# Tuning an antibody Fv against a helix-turn-helix regulator

The binder covered a mostly helical surface of a helix-turn-helix transcriptional regulator from Eubacteriales. Near the target's N-terminus, a short histidine-bearing loop separated a basic patch from an acidic one. The site extended across a polar stretch and onto a later helix carrying a tryptophan and more carboxylates.

Target sequence: MQNRLKELRKSRHLTQEELGEKISVTQQNVSKYENDVYEMPVDVLVKVSRCFNVTIEYLLGLTEIKRDIAGQVVVNEAVDEYYDFIEAFKSLSDEDKELIWSIIEKMKQIRRGKGCTNDDECCNL

Starting Fv: VH: QVQLVQSGAEVKKPGASVKVSCKAFGYTTTFPRSHWVRQAPGQGLEWVGWINLNSGNINYAQKFQGRVTMTRDTSISTAYMELSRLRSDDTAVYYCARRGYFLHGRPIWGQGTMVTVSS VL: DIQMTQSPSSVSASVGDRVTIACRASESIYEELNWYQQRPGKAPQLLIYAADTLPSGVPSRFSGSGSGTDFTLTINSLQPEDFATYYCQQALSEQKTFGGGTKLEIK

Numbering is sequential along each chain, not by an antibody scheme. Every structure and outcome here was computed rather than measured.

Initially, heavy-chain CDR-H3 reached both target His13 and target Trp101, while the light chain faced target Lys6, Arg9 and Gln27. Each step mutated the incumbent, the best design up to that point.

## Step 1: heavy-chain Arg33Phe

The predicted interface was more stable after heavy-chain Arg33Phe, which became the incumbent. This CDR-H1 arginine had formed salt bridges with target Glu17 and Glu21; phenylalanine instead lay against Glu17, Glu18 and Glu21. Heavy-chain Asn52 also gained a hydrogen bond to target Glu21. Exposed salt bridges compete with water, so covering the glutamates' methylene groups may have been worth more than pairing their charges.

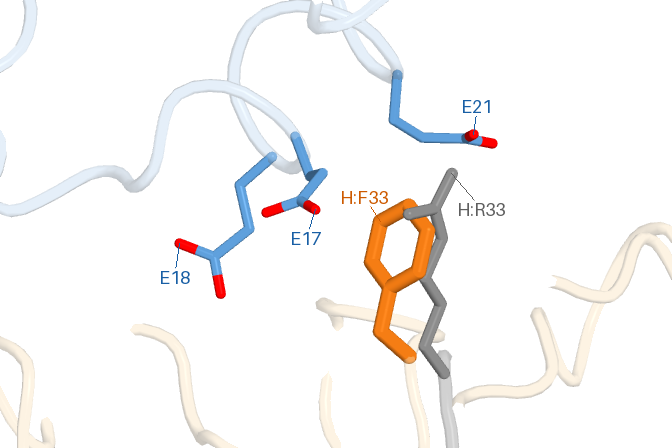
Heavy-chain Arg33Phe beside target Glu17, Glu18 and Glu21, with the old side chain gray, the new one orange and target residues blue. The close-ups each come from a single predicted structure, whose polar contacts are dashed; the description keeps to bonds found in a majority of the models.

## Step 2: heavy-chain Asn54Asp; light-chain Glu31Asp, Leu92Tyr

In predicted binding, this trio improved on the incumbent and was carried forward. In CDR-L1, the shorter Asp31 kept the salt bridge to target Lys6 and also nestled against it. Light-chain Tyr92 preserved a backbone hydrogen bond to target Gln27, while heavy-chain position 54 had no steady contact before or after. No single mutation could be credited.

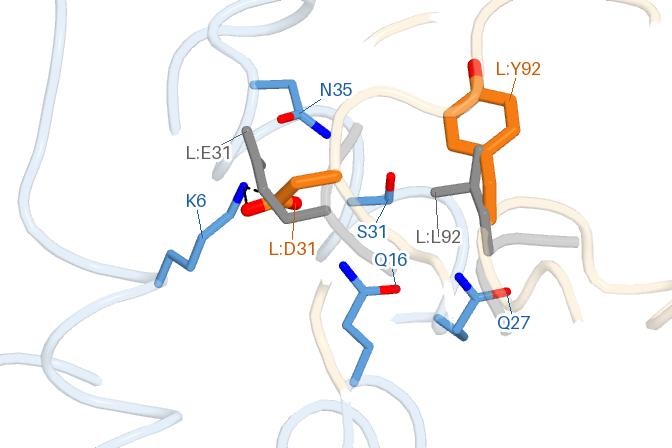
Light-chain Leu92Tyr and Glu31Asp with target Lys6, Gln27 and Ser31.

## Step 3: heavy-chain His104Thr; light-chain Tyr30Asp, Glu94Ser

This variant's modelled hold was looser than the incumbent's, and it was dropped. Light-chain Asp30 traded tyrosine's contact with target Asn35 for a salt bridge to target Lys6, and light-chain Ser94 hydrogen-bonded to target Gln27 and Gln28. Heavy-chain position 104 remained marginal. However, heavy-chain Arg99 no longer rested against target Thr15 and Glu18, perhaps outweighing the new polar contacts.

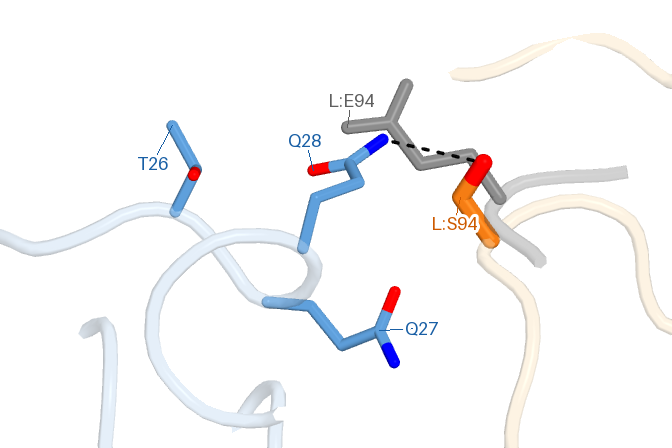
Light-chain Glu94Ser with target Thr26, Gln27 and Gln28.

## Step 4: heavy-chain Thr29Phe; light-chain Ala50Glu, Thr53Glu

These mutations greatly boosted predicted affinity and were all kept. In CDR-L2, Glu50 added a salt bridge to target Lys10, which alanine had only touched. Light-chain Glu53 lost threonine's hydrogen bond to that lysine, and heavy-chain Phe29 lost contact with target Trp101. Better charge matching at the basic patch was a plausible explanation, though no variant isolated it.

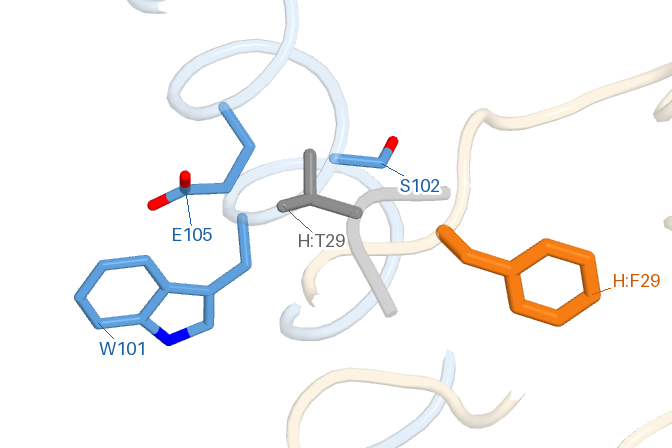
Heavy-chain Thr29Phe with target Trp101, Ser102 and Glu105.

## Step 5: heavy-chain Phe33Val, Asn52Tyr; light-chain Glu32Pro

The computed interface was less stable after these mutations, so the incumbent stayed. Heavy-chain Val33 only grazed target Glu18, where phenylalanine had spanned the acidic patch. Heavy-chain Tyr52 touched target Glu21 without asparagine's hydrogen bond. Light-chain Pro32, lacking a polar side chain, gave up hydrogen bonds to target Gln16, Ser31 and Asn35. Any of these losses could have mattered.

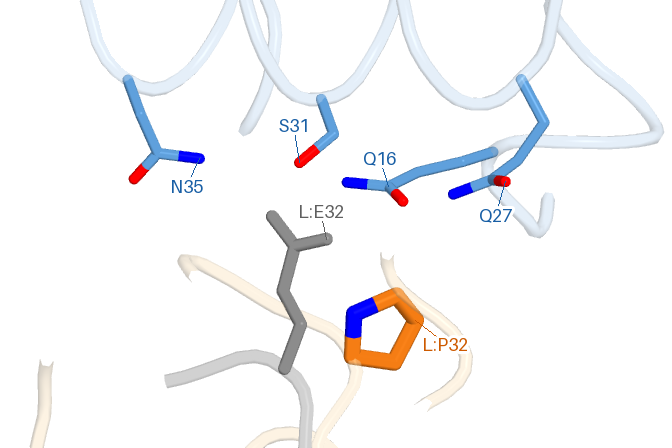
Light-chain Glu32Pro with target Gln16, Gln27, Ser31 and Asn35.

## Step 6: heavy-chain Tyr101Asn

For predicted binding, heavy-chain Tyr101Asn was a setback and was discarded. The CDR-H3 asparagine retained the backbone hydrogen bond to target Glu98 and the contact with target Trp101, but did not reach target His13. Neighbouring heavy-chain Phe102 lost that histidine too, suggesting that the tyrosine ring had helped seat the loop.

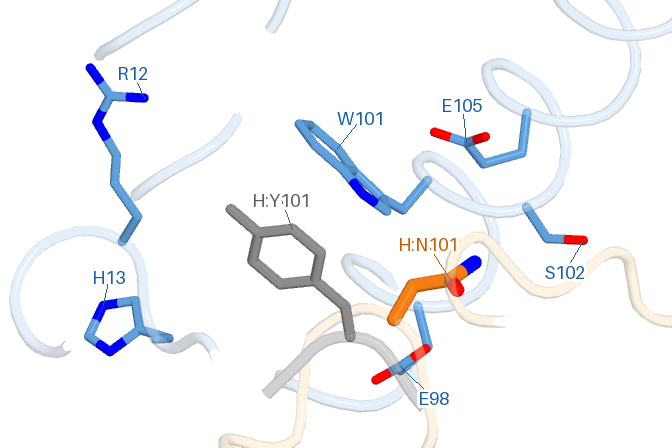
Heavy-chain Tyr101Asn with target His13, Glu98 and Trp101.

## Step 7: heavy-chain Phe31Thr, Asn57Lys; light-chain Ala91Val

The expected hold was neither firmer nor looser, leaving the incumbent in place. Heavy-chain Thr31 still touched target Glu18, and light-chain Val91 kept the backbone hydrogen bond to target Gln27. Heavy-chain Lys57 turned a hydrogen bond with target Glu21 into a salt bridge, without evident benefit in this combination.

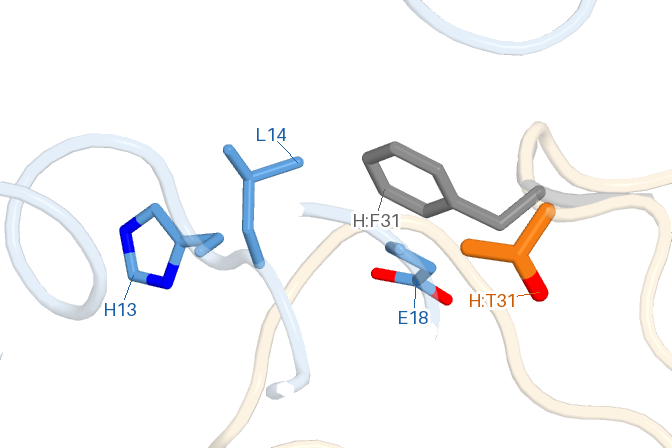
Heavy-chain Phe31Thr with target His13, Leu14 and Glu18.

## Step 8: heavy-chain Asn52Lys, Phe102Lys; light-chain Glu32Ser

These mutations severely compromised predicted affinity and were rejected. Heavy-chain Lys52 and Lys102 formed salt bridges with target Glu21 and Asp94, respectively. Gone, however, were the phenylalanine's contacts with target His13, Lys97 and Glu98, along with the hydrogen bonds of light-chain Glu32. Pairing flexible lysines with acids apparently could not replace that close fit.

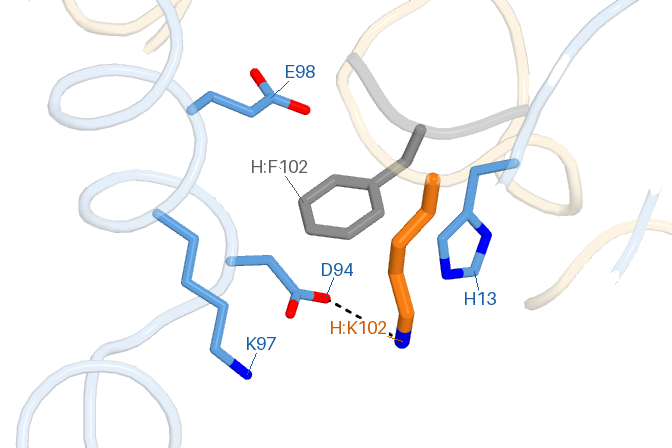
Heavy-chain Phe102Lys with target His13, Asp94, Lys97 and Glu98.

## Step 9: heavy-chain Thr30Tyr, Arg99Tyr, Tyr101Ile

The modelled interface was far less stable with this set, which was dropped. Heavy-chain Arg99 had paired with target Glu18 and hydrogen-bonded to the target His13 backbone; tyrosine found no lasting partner. Heavy-chain Ile101 and Leu103 also lost target His13. Although heavy-chain Tyr30 gained contact with target Ser102, releasing the histidine loop probably cost more.

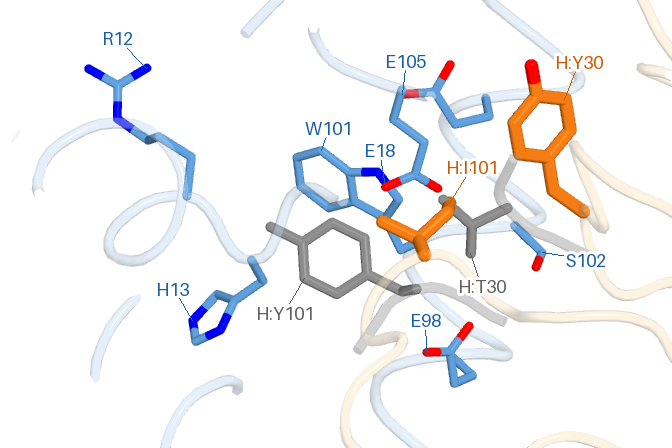
Heavy-chain Tyr101Ile and Thr30Tyr with target His13, Trp101, Ser102 and Glu105.

## Step 10: heavy-chain Asn57Arg, Tyr101Phe; light-chain Glu94Ser

In computed binding, this was neither a gain nor a loss, and the incumbent remained. Heavy-chain Phe101 reproduced tyrosine's contacts, suggesting that the hydroxyl was dispensable. Heavy-chain Arg57 formed a salt bridge with target Glu21, while light-chain Ser94 lost glutamate's hydrogen bonds to the backbone of target Gln27 and Gln28. Those effects may have been small or cancelled out.

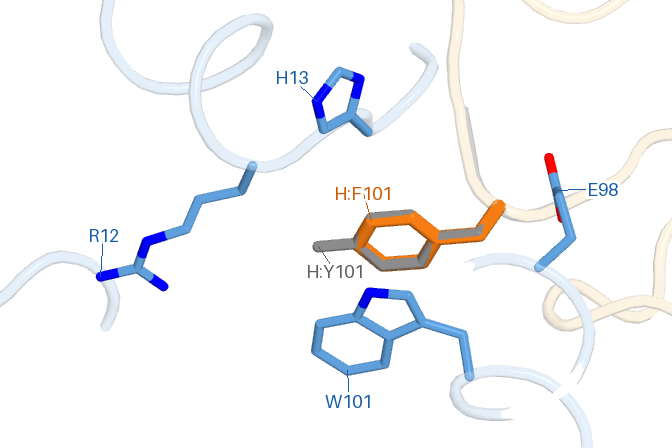
Heavy-chain Tyr101Phe with target Arg12, His13, Glu98 and Trp101.

## Step 11: light-chain Tyr30Glu, Glu53Arg, Ala91Tyr

This variant's predicted grip was much looser than the incumbent's, and it was set aside. Light-chain Glu30 gained a salt bridge to target Lys6 but lost target Val37. Light-chain Arg53 found no partner near the basic patch, and light-chain Tyr91 kept the backbone bond to target Gln27. The whole binder shifted, shedding some CDR-H3 contacts. Added bulk or charge repulsion might have moved it, but the contacts did not settle the cause.

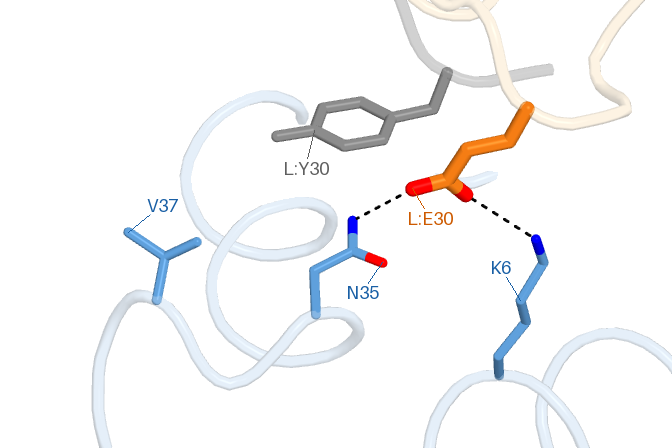
Light-chain Tyr30Glu with target Lys6, Asn35 and Val37.

## Step 12: heavy-chain Leu103Gly

Heavy-chain Leu103Gly reduced predicted affinity and was not kept. The leucine had lain across target Lys10, His13, Leu14 and Thr15, with a backbone hydrogen bond to the histidine. Glycine merely brushed target His13. Removing the side chain likely both uncovered that surface and made CDR-H3 more flexible.

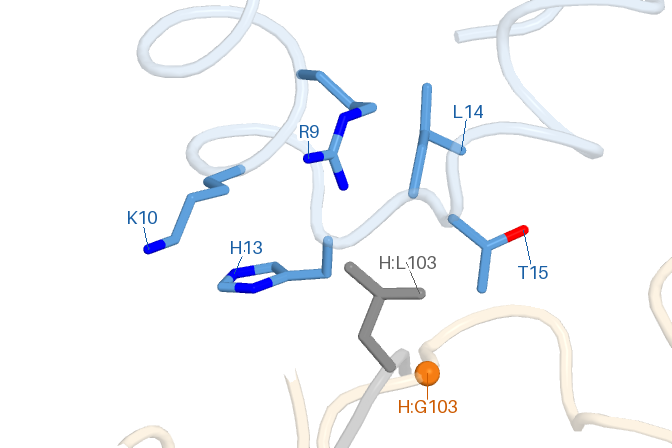
Heavy-chain Leu103Gly with target Lys10, His13, Leu14 and Thr15.

## Step 13: light-chain Tyr92Phe

The modelled interface was about as stable after light-chain Tyr92Phe, so tyrosine stayed. Phenylalanine preserved the backbone bond to target Gln27 and the contact with target Ser31, and also reached target Lys32. The hydroxyl seemed to contribute little at this CDR-L3 position.

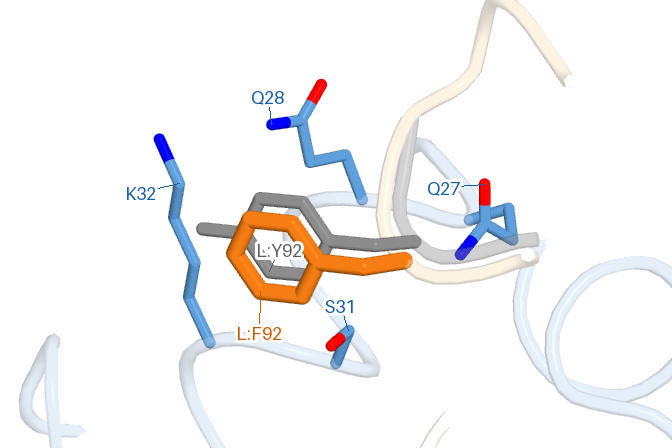
Light-chain Tyr92Phe with target Gln27, Gln28, Ser31 and Lys32.

## Step 14: heavy-chain Gly100Glu, Phe102Leu; light-chain Glu94Gln

Predicted binding fell far behind the incumbent's, and the set was discarded. Heavy-chain Glu100 placed a negative charge beside target Glu98. Heavy-chain Leu102 lost target His13 and Lys97, and both it and heavy-chain Tyr101 lost their backbone bonds to target Glu98. Repulsion plausibly displaced the loop, although light-chain Gln94 also gave up hydrogen bonds to target Gln27 and Gln28.

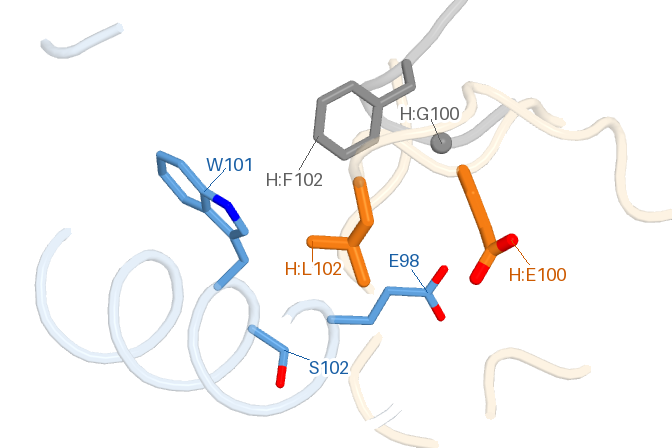
Heavy-chain Phe102Leu and Gly100Glu with target Glu98, Trp101 and Ser102, the old binder superimposed on the new pose.

## Step 15: heavy-chain Ser55His, Gly100Arg, Tyr101Val

The computed hold roughly matched that of the incumbent, which was retained. Heavy-chain Arg100 formed a salt bridge with target Glu98, and heavy-chain His55 hydrogen-bonded to target Glu21. Heavy-chain Val101 lost target His13 and the backbone bond to target Glu98. The new polar contacts may have compensated for the missing ring.

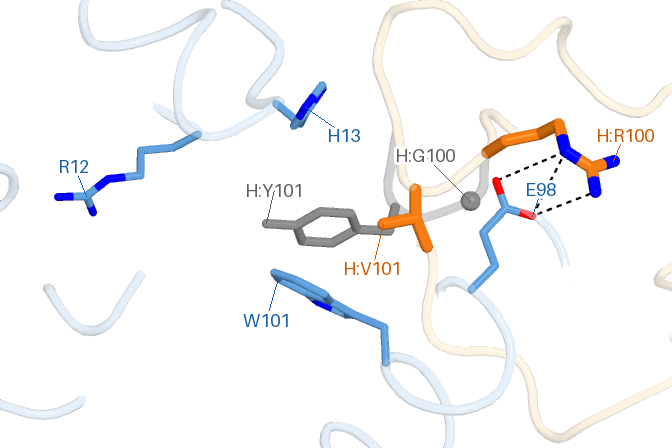
Heavy-chain Tyr101Val and Gly100Arg with target His13, Glu98 and Trp101.

## Step 16: heavy-chain Arg99Thr

Heavy-chain Arg99Thr sharply lowered expected affinity and was rejected. Short, neutral threonine kept none of arginine's contacts with target His13, Thr15 and Glu18, and heavy-chain Phe33 also lost target Glu18. This lone mutation suggested that arginine's reach and charge anchored CDR-H3, consistent with step 9.

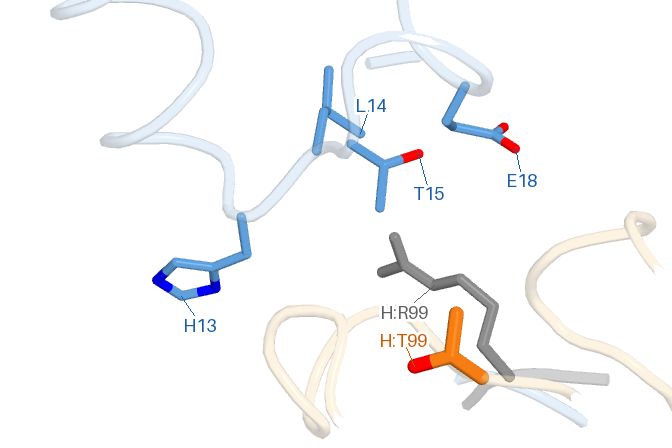
Heavy-chain Arg99Thr with target His13, Leu14, Thr15 and Glu18.

## The resulting design and what the predictions favored

The best design emerged at step 4 and was predicted to bind far better than the start. It carried heavy-chain Thr29Phe, Arg33Phe and Asn54Asp, plus light-chain Glu31Asp, Ala50Glu, Thr53Glu and Leu92Tyr.

Final Fv: VH: QVQLVQSGAEVKKPGASVKVSCKAFGYTFTFPFSHWVRQAPGQGLEWVGWINLDSGNINYAQKFQGRVTMTRDTSISTAYMELSRLRSDDTAVYYCARRGYFLHGRPIWGQGTMVTVSS VL: DIQMTQSPSSVSASVGDRVTIACRASESIYDELNWYQQRPGKAPQLLIYEADELPSGVPSRFSGSGSGTDFTLTINSLQPEDFATYYCQQAYSEQKTFGGGTKLEIK

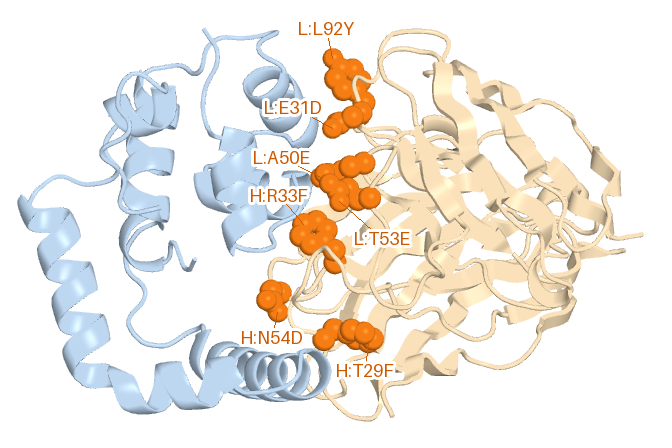
The whole final complex, with the target pale blue, the binder pale orange and side chains that differ from the start as orange spheres.

The predictions favored a heavy chain fitted closely around target His13 and the adjoining glutamates. Single mutations supported heavy-chain arginine at 99, leucine at 103, phenylalanine at 33 and tyrosine at 101, where phenylalanine also appeared acceptable. Support for heavy-chain Phe102 came only from combined mutations.

On the light chain, the favored designs had acids at 31 and 50 facing target Lys6 and Lys10, a hydrogen-bonding glutamate at 32 and tyrosine at 30, though none was tested alone. Either tyrosine or phenylalanine served at light-chain 92.

The models argued against trimming the heavy-chain anchors and, less directly, against placing an acid beside target Glu98. Extra salt bridges often brought no net gain, so even on this highly charged surface, the predictions favored adding charge only where the existing close fit survived.